Side-chain changes in a minibinder against an ArsR family regulator

Target, a DNA-binding transcriptional regulator of the ArsR family from Bacillota: MRNLNDMTEYIEKAELLKTVAHPVRLCIVQGLMEQGECNVNHMQSCLHIPQSTISQHLAKMRSGGVLKCRREGVEVYYQVANEVICQVVRALFSKSGGA

Starting binder, 63 residues: SMSPREFISSPEAQRLAREADRAADDGDFPRALESLFRIAALRNGLSDEEAIRRARRLLRRFS

Predicted starting complex, target first:
């Protein structure tokens, strides 16, 4: 860390990481990046946890700037909306080994 | 590597998530990033050492 602007950016990025630093939230974000977007029913079928629990994690990630949502009819679809998070999650789950 | 179900209920993953929270509260992005990589390594079957190496490699791109 070399100057105040670098510290401010690190603080902001650390808050983003806090927003995804949970096993459930990581699974959700990984799945969304693989699929582009999905709704809560699909997430529940993949993760096998209560919808109320999924909704709490989605709310936290939306409030933290990680996800955005759109309504289409009666369905609400979520997608990843933060490029720093995209870069981090892509690096977290990369298949390329340590070559 | 862990199934999603094993990973979600993993006490070690939850402990590492709390470490990432503490690092973030301190504004310590490098430490938060390392903790996050260690969580993912549980899912992927990677060692802590490899997870930290990957975190530091990514950190260089942000600096």
């Amino acid at each position: 860390m070399r100057n105040l602007n670098d510290m401010t950016e690190y603080i902001e990025k650390a808050e983003l990481l806090k927003t995804v630093a949970h096993p459930v939230r990581l699974c959700i974000v990984q799945g969304l990046m693989e699929q582009g977007e999905c709704n809560v029913n699909h997430m529940q079928s993949c993760l096998h946890i209560p919808q109320s629990t999924i909704s709490q994690h989605l709310a936290k990630m939306r409030s933290g700037g990680v996800l955005k949502c759109r309504r289409e009819g009666v369905e609400v679809y979520y997608q990843v909306a933060n490029e720093v998070i995209c870069q981090v999650v892509r690096a977290l789950f990369s298949k390329s080994g340590g070559a | 590597s862990m199934s999603p179900r094993e990973f979600i209920s993993s006490p070690e993953a939850q402990r590492l998530a709390r470490e990432a929270d503490r690092a973030a509260d301190d504004g310590d992005f490098p430490r938060a990033l390392e903790s996050l990589f260690r969580i993912a390594a549980l899912r992927n079957g990677l060692s802590d050492e490899e997870a930290i190496r990957r975190a530091r490699r990514l950190l260089r791109r942000f600096s």

The site was mostly helical and hydrophobic. The binder's third helix lay along target Tyr10, Leu17, Leu26 and Leu92, and its fourth reached Val84 and Val88. Its first helix covered target Pro23 and Cys27, while its second passed Ala14 and Lys18. All structures and outcomes here were computed, so real binding may differ.

1. Ala24Pro with Arg54Val ranked far worse than the starting design, the first baseline, and gave no reliable pose. Binder Ala24 had rested against target Ala14 and Lys18, while Arg54 only grazed the tail around Ser94. Proline may have distorted helix 2, though the changes were not tested separately.

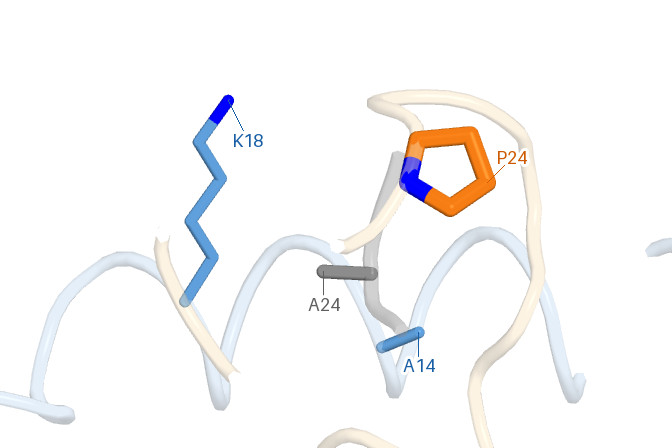
Ala24Pro overlaid on the earlier pose near target Ala14 and Lys18, with the old side chain gray, the new one orange and target residues blue. The close-ups each come from a single predicted structure, whose polar contacts are dashed; the text follows the consensus of the predictions, so the two can differ.

2. Leu36Arg made predicted binding far weaker, and the model could not place the binder confidently. This helix 3 leucine had nestled among target Val20, Ala21, Leu26 and Leu92. Burying a charge there was probably too costly.

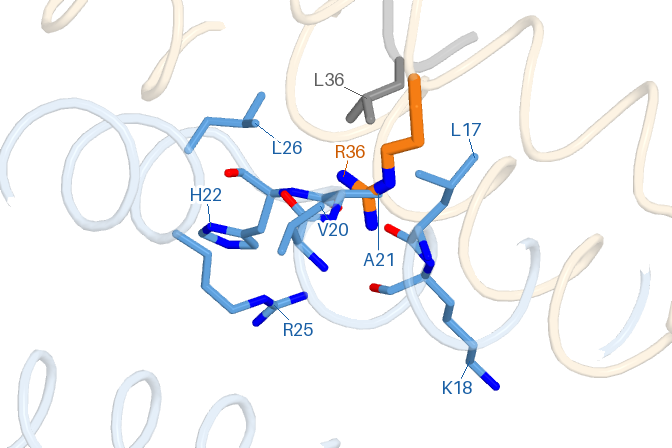
Leu36Arg overlaid on the earlier pose near target Val20, Ala21 and Leu26.

3. Ala24Val plus Asn44Ser ranked far lower. Valine still touched target Ala14 and Lys18, but serine lost asparagine's hydrogen bond to the target Leu92 backbone and offered nothing in exchange. Binder contacts with target Gln87 and Val88 also dropped away. Serine may have been too short, or valine too bulky.

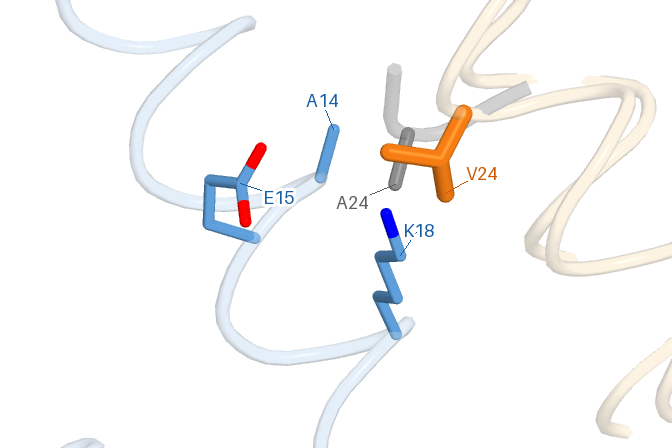
Ala24Val beside target Ala14, Glu15 and Lys18.

4. With Ala20Met and Gly27Ser, the binder was predicted to bind more weakly. Methionine reached from helix 2 to target Leu17, Lys18 and Ala21, where alanine had hardly touched, and serine stayed peripheral. The added contact did not explain the decline; possibly the binder's loop needed glycine's flexibility.

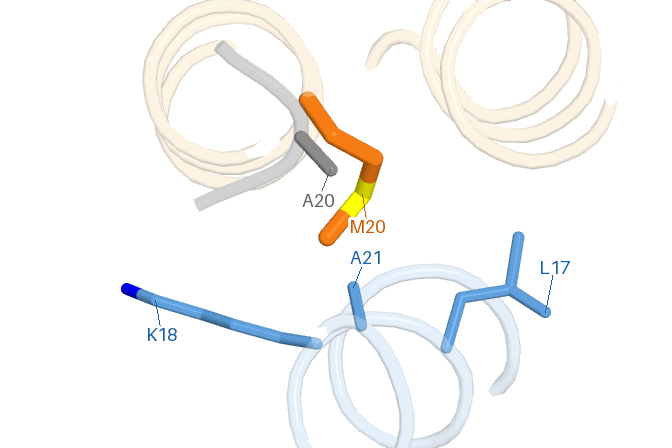
Ala20Met beside target Leu17, Lys18 and Ala21.

5. Phe29Leu left the ranking about the same and was not kept. At the start of helix 3, leucine covered target Tyr10, Lys13, Ala14 and Leu17 as phenylalanine had, suggesting that this patch did not need an aromatic ring.

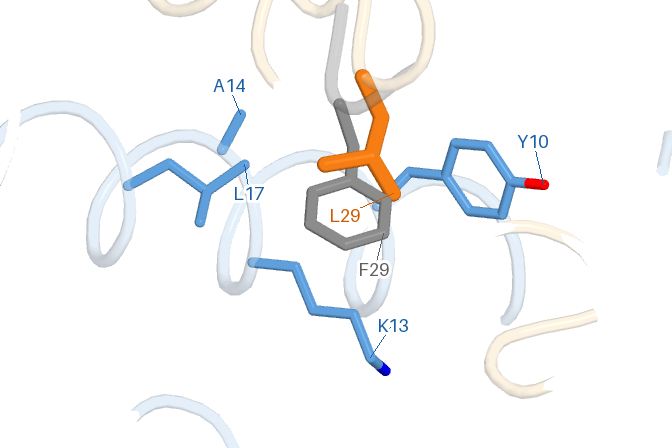
Phe29Leu beside target Tyr10, Lys13, Ala14 and Leu17.

6. Combining Ala24Gly, Asp28Glu, Leu36Ile and Phe62Tyr ranked far worse, with no dependable pose. Binder Asp28 had made no lasting contact, but the other changes altered packing residues. Glycine can loosen a helix, isoleucine branches nearer the backbone than leucine, and tyrosine brought a hydroxyl to the patch around target Val84 and Val88. Any could have contributed.

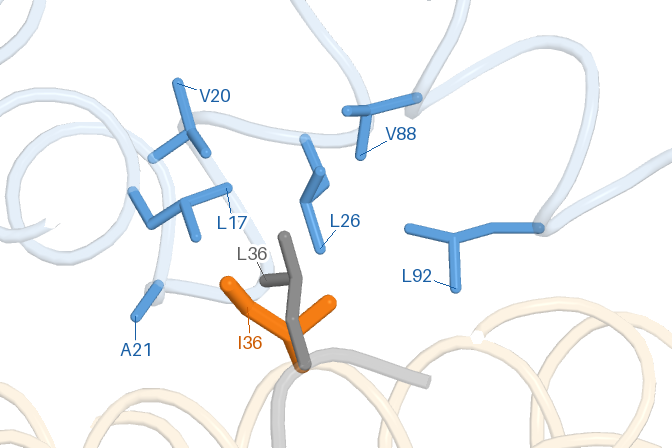
Leu36Ile near target Leu17, Val20, Ala21, Leu26 and Leu92.

7. Gly27Asp with Phe62Leu was less likely to bind, by the model. Aspartate touched target Ile11 but sat near the like charge of Glu15. In helix 4, phenylalanine's packing on target Lys13, Val84, Gln87 and Val88 gave way to just a backbone hydrogen bond with Lys13. Repulsion and lost packing were both plausible causes.

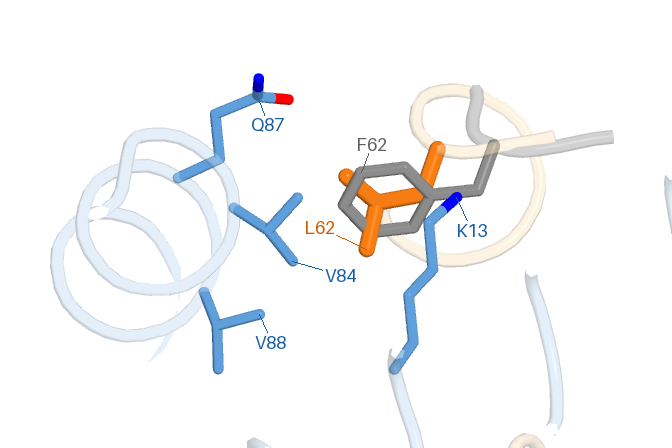
Phe62Leu near target Lys13, Val84, Gln87 and Val88.

8. Predicted binding was far weaker for Ile8Arg with Ala40Met, and the pose became uncertain. Binder Ile8 had covered target Val24, Cys27 and Leu47, an unlikely home for a charge. Binder Ala40 had fitted against target Leu92 and Phe93, perhaps leaving no room for methionine.

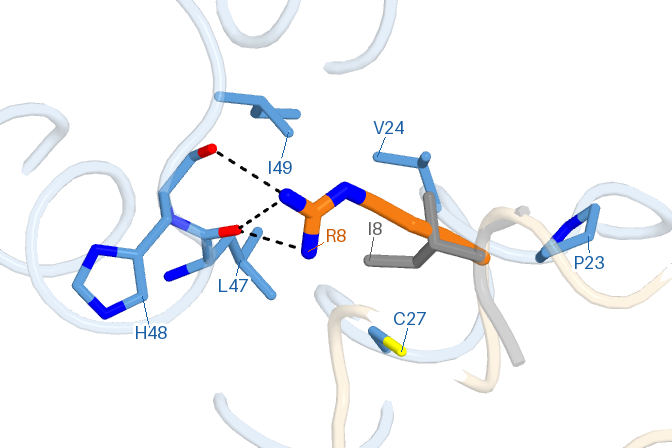
Ile8Arg near target Val24, Cys27 and Leu47.

9. Gln14Arg, Pro30Ala, Phe37Leu and Arg54Phe together ranked far lower and produced no convincing complex. Binder Gln14 and Arg54 had been marginal, whereas Pro30 had leaned on target Tyr10 and Phe37 on Ala91 and Leu92. Shrinking those packing residues was one possible cause.

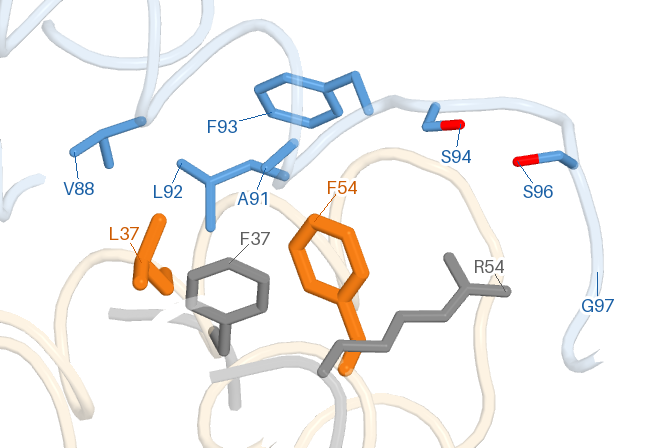
Phe37Leu and Arg54Phe overlaid on the earlier pose near target Ala91, Leu92, Ser94 and Gly97.

10. Gln14Ile was predicted to bind more tightly and became the baseline. Glutamine in helix 2 had only brushed target Pro23, while isoleucine packed against it. A nonpolar side chain probably suited the proline ring better than an amide did.

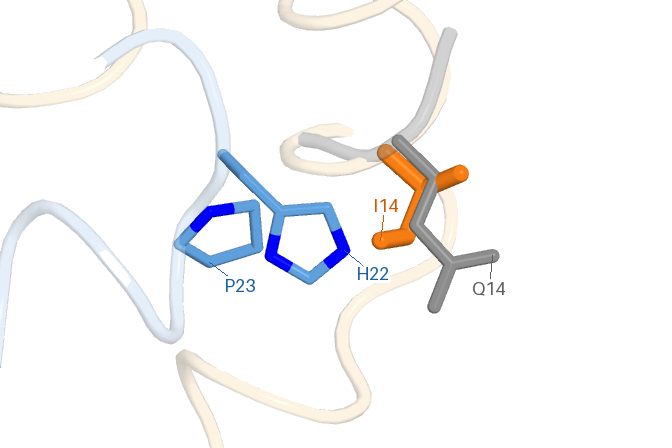
Gln14Ile beside target His22 and Pro23.

11. Phe7Leu with Ala13Leu ranked far worse, leaving the binder's placement unclear. Both original residues had contacted target Pro23, and binder Phe7 also reached Cys27. Shrinking one while enlarging the other may have spoiled a close fit.

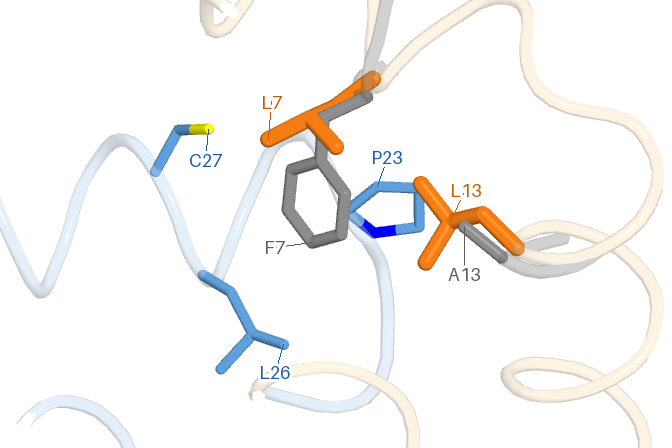
Phe7Leu and Ala13Leu overlaid on the earlier pose near target Pro23, Leu26 and Cys27.

12. Phe7Met, Asp25Trp, Gly27Phe and Phe37Leu made binding far less likely, by the model, which found no trustworthy pose. The variant removed the rings facing target Pro23 and Leu92, replaced the loop glycine, and gave up binder Asp25's salt bridge to target Lys18. These effects could not be separated.

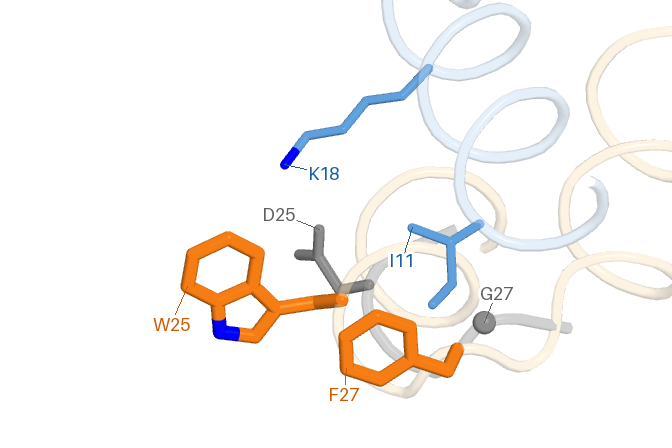
Asp25Trp and Gly27Phe overlaid on the earlier pose near target Ile11 and Lys18.

13. Ala32Gln with Phe37Pro ranked far lower. The pose shifted: glutamine met target Lys18 instead of Leu17, proline scarcely reached Leu92, and binder Asp21 and Ala24 lost their packing on Lys18. Besides removing the ring, a proline in mid-helix may have bent helix 3.

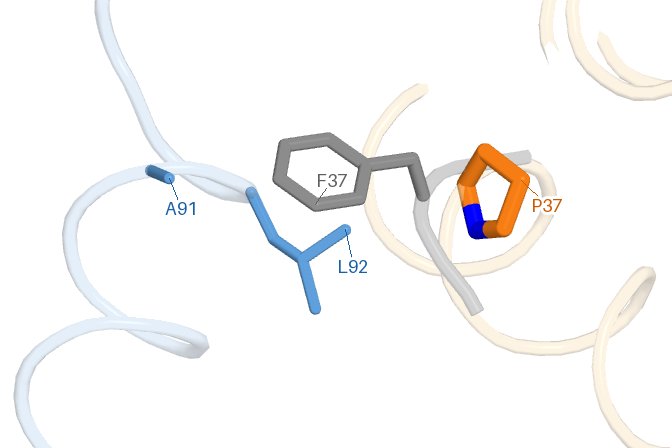
Phe37Pro near target Ala91 and Leu92.

14. For Ala17Glu with Phe37Ala, predicted binding was far weaker and no pose was reliable. Binder Ala17 had lain at the edge of contact with target Ala21, His22 and Pro23, where glutamate may have fitted poorly. Alanine at binder position 37 probably left target Ala91 and Leu92 uncovered.

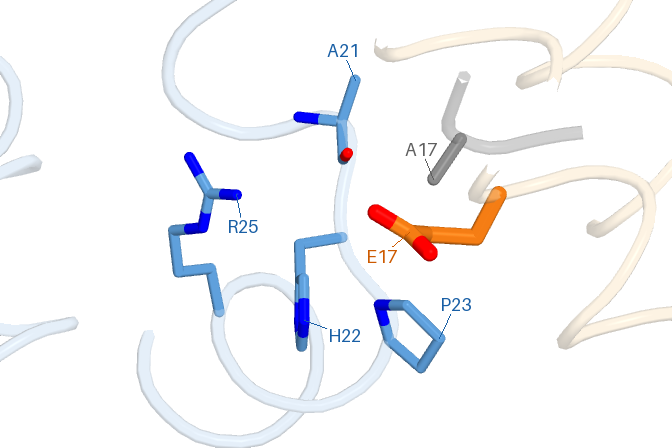
Ala17Glu near target Ala21, His22, Pro23 and Arg25.

15. Asn44Leu with Leu59Phe ranked higher and was carried forward. Leucine traded the hydrogen bond to target Leu92 for packing on Phe93, so that bond was not essential. Phenylalanine reached from helix 4 to target Tyr10, which binder Pro30 stopped touching. Either new hydrophobic contact could have driven the gain.

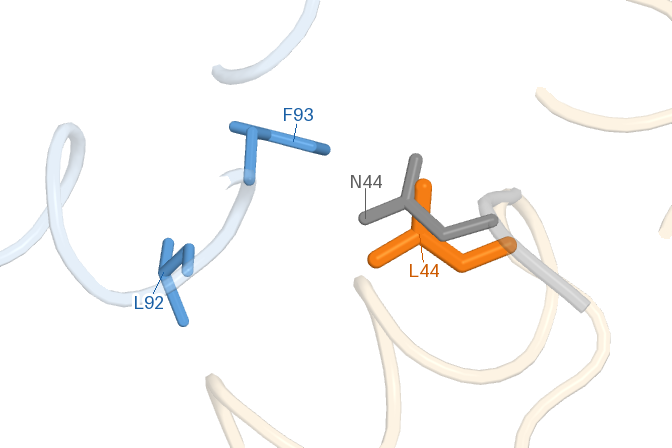
Asn44Leu beside target Leu92 and Phe93.

16. Asp28Gln ranked about level with the baseline and was not adopted. Neither side chain at this binder loop position contacted the target consistently, which probably made its charge unimportant.

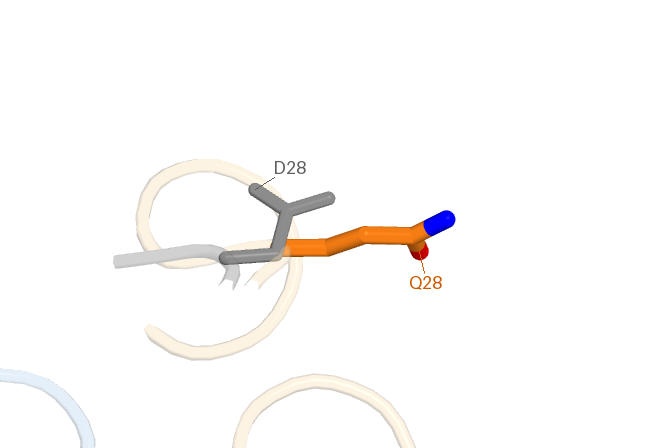
Asp28Gln, with no target residue close enough to draw.

17. Asp21Glu, Phe29Leu, Leu58Met and Ser63Thr together ranked better and formed the new baseline. The longer glutamate kept its packing on target Lys18 and added a salt bridge to Arg25. Leu29 retained phenylalanine's partners, Met58 touched target Gln87 and Val88 instead of Val88 and Ala91, and Thr63 made no lasting contact. The salt bridge was a plausible source of the gain, but was not isolated.

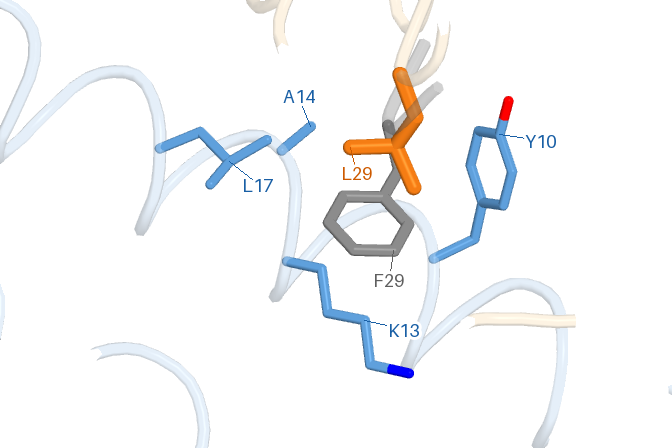
Phe29Leu beside target Tyr10, Lys13, Ala14 and Leu17.

18. With Ala17Tyr, Arg61Met, Phe62Tyr and Thr63Tyr, the binder was predicted to bind far more weakly. Binder Tyr17 gained packing on target Ala21 and His22, Tyr63 reached Tyr10 and Lys13, and position 61 stayed out of contact. However, binder Tyr62 lost phenylalanine's hold on target Lys13, Val84 and Val88, and Glu21 lost its bridge to target Arg25. The bulky additions may have displaced more useful interactions.

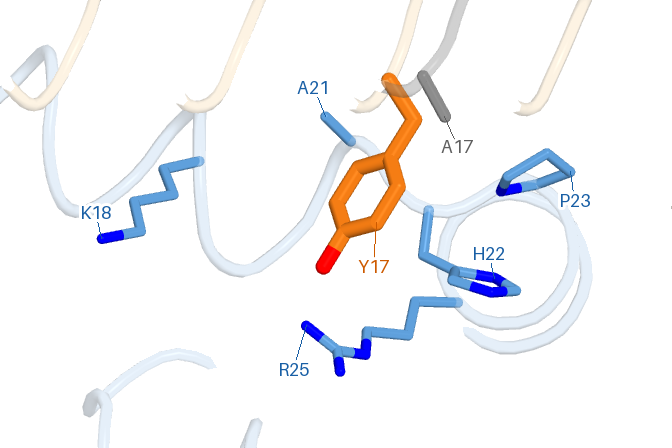
Ala17Tyr beside target Ala21, His22 and Arg25.

19. Phe59Met made little difference to the ranking, and the baseline stayed. Methionine only skimmed target Tyr10, while binder Leu36 gained contact with target Leu92. This hinted that Leu44 mattered more than Phe59 in variant 15.

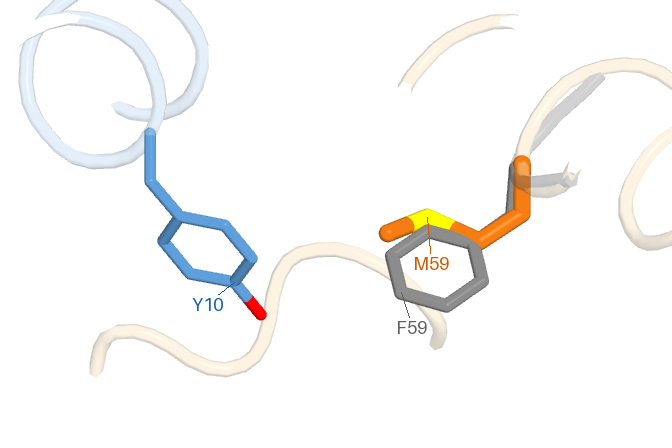
Phe59Met near target Tyr10.

The best design was variant 17, carrying Gln14Ile, Asp21Glu, Phe29Leu, Asn44Leu, Leu58Met, Leu59Phe and Ser63Thr. It ranked far above the start, with a confidently predicted interface.

Final binder: SMSPREFISSPEAIRLAREAERAADDGDLPRALESLFRIAALRLGLSDEEAIRRARRMFRRFT

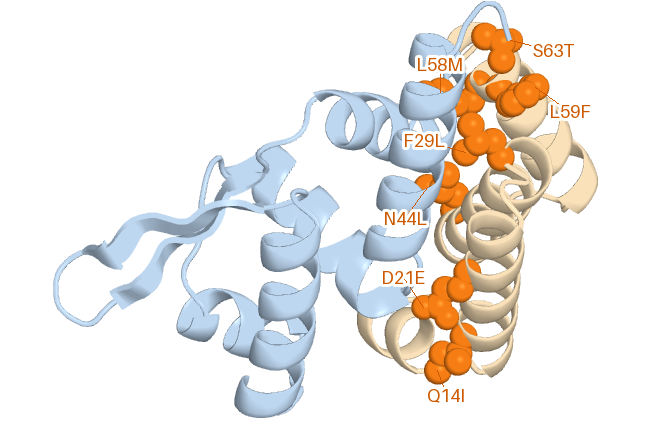
The final complex, with the target pale blue, the binder pale orange and side chains that differ from the start as orange spheres.

For this target, the predictions favored closely fitted hydrophobic side chains. The clearest single-change evidence supported isoleucine at binder position 14, against target Pro23, and leucine rather than arginine at 36, near target Leu17 and Ala21. Position 29 accepted leucine or phenylalanine. Combined changes, less conclusively, supported binder Phe7 and Ile8 around target Cys27, Phe37 on Ala91 and Leu92, Leu44 on Phe93, and Phe62 on Val84 and Val88.

The best model also paired binder Glu21 and Asp25 with target Arg25 and Lys18, and kept alanine at binder positions 13, 17, 24 and 40 and glycine at 27. The predictions argued against charges in hydrophobic patches, prolines within helices, and bulk at those small positions, even where it added contact.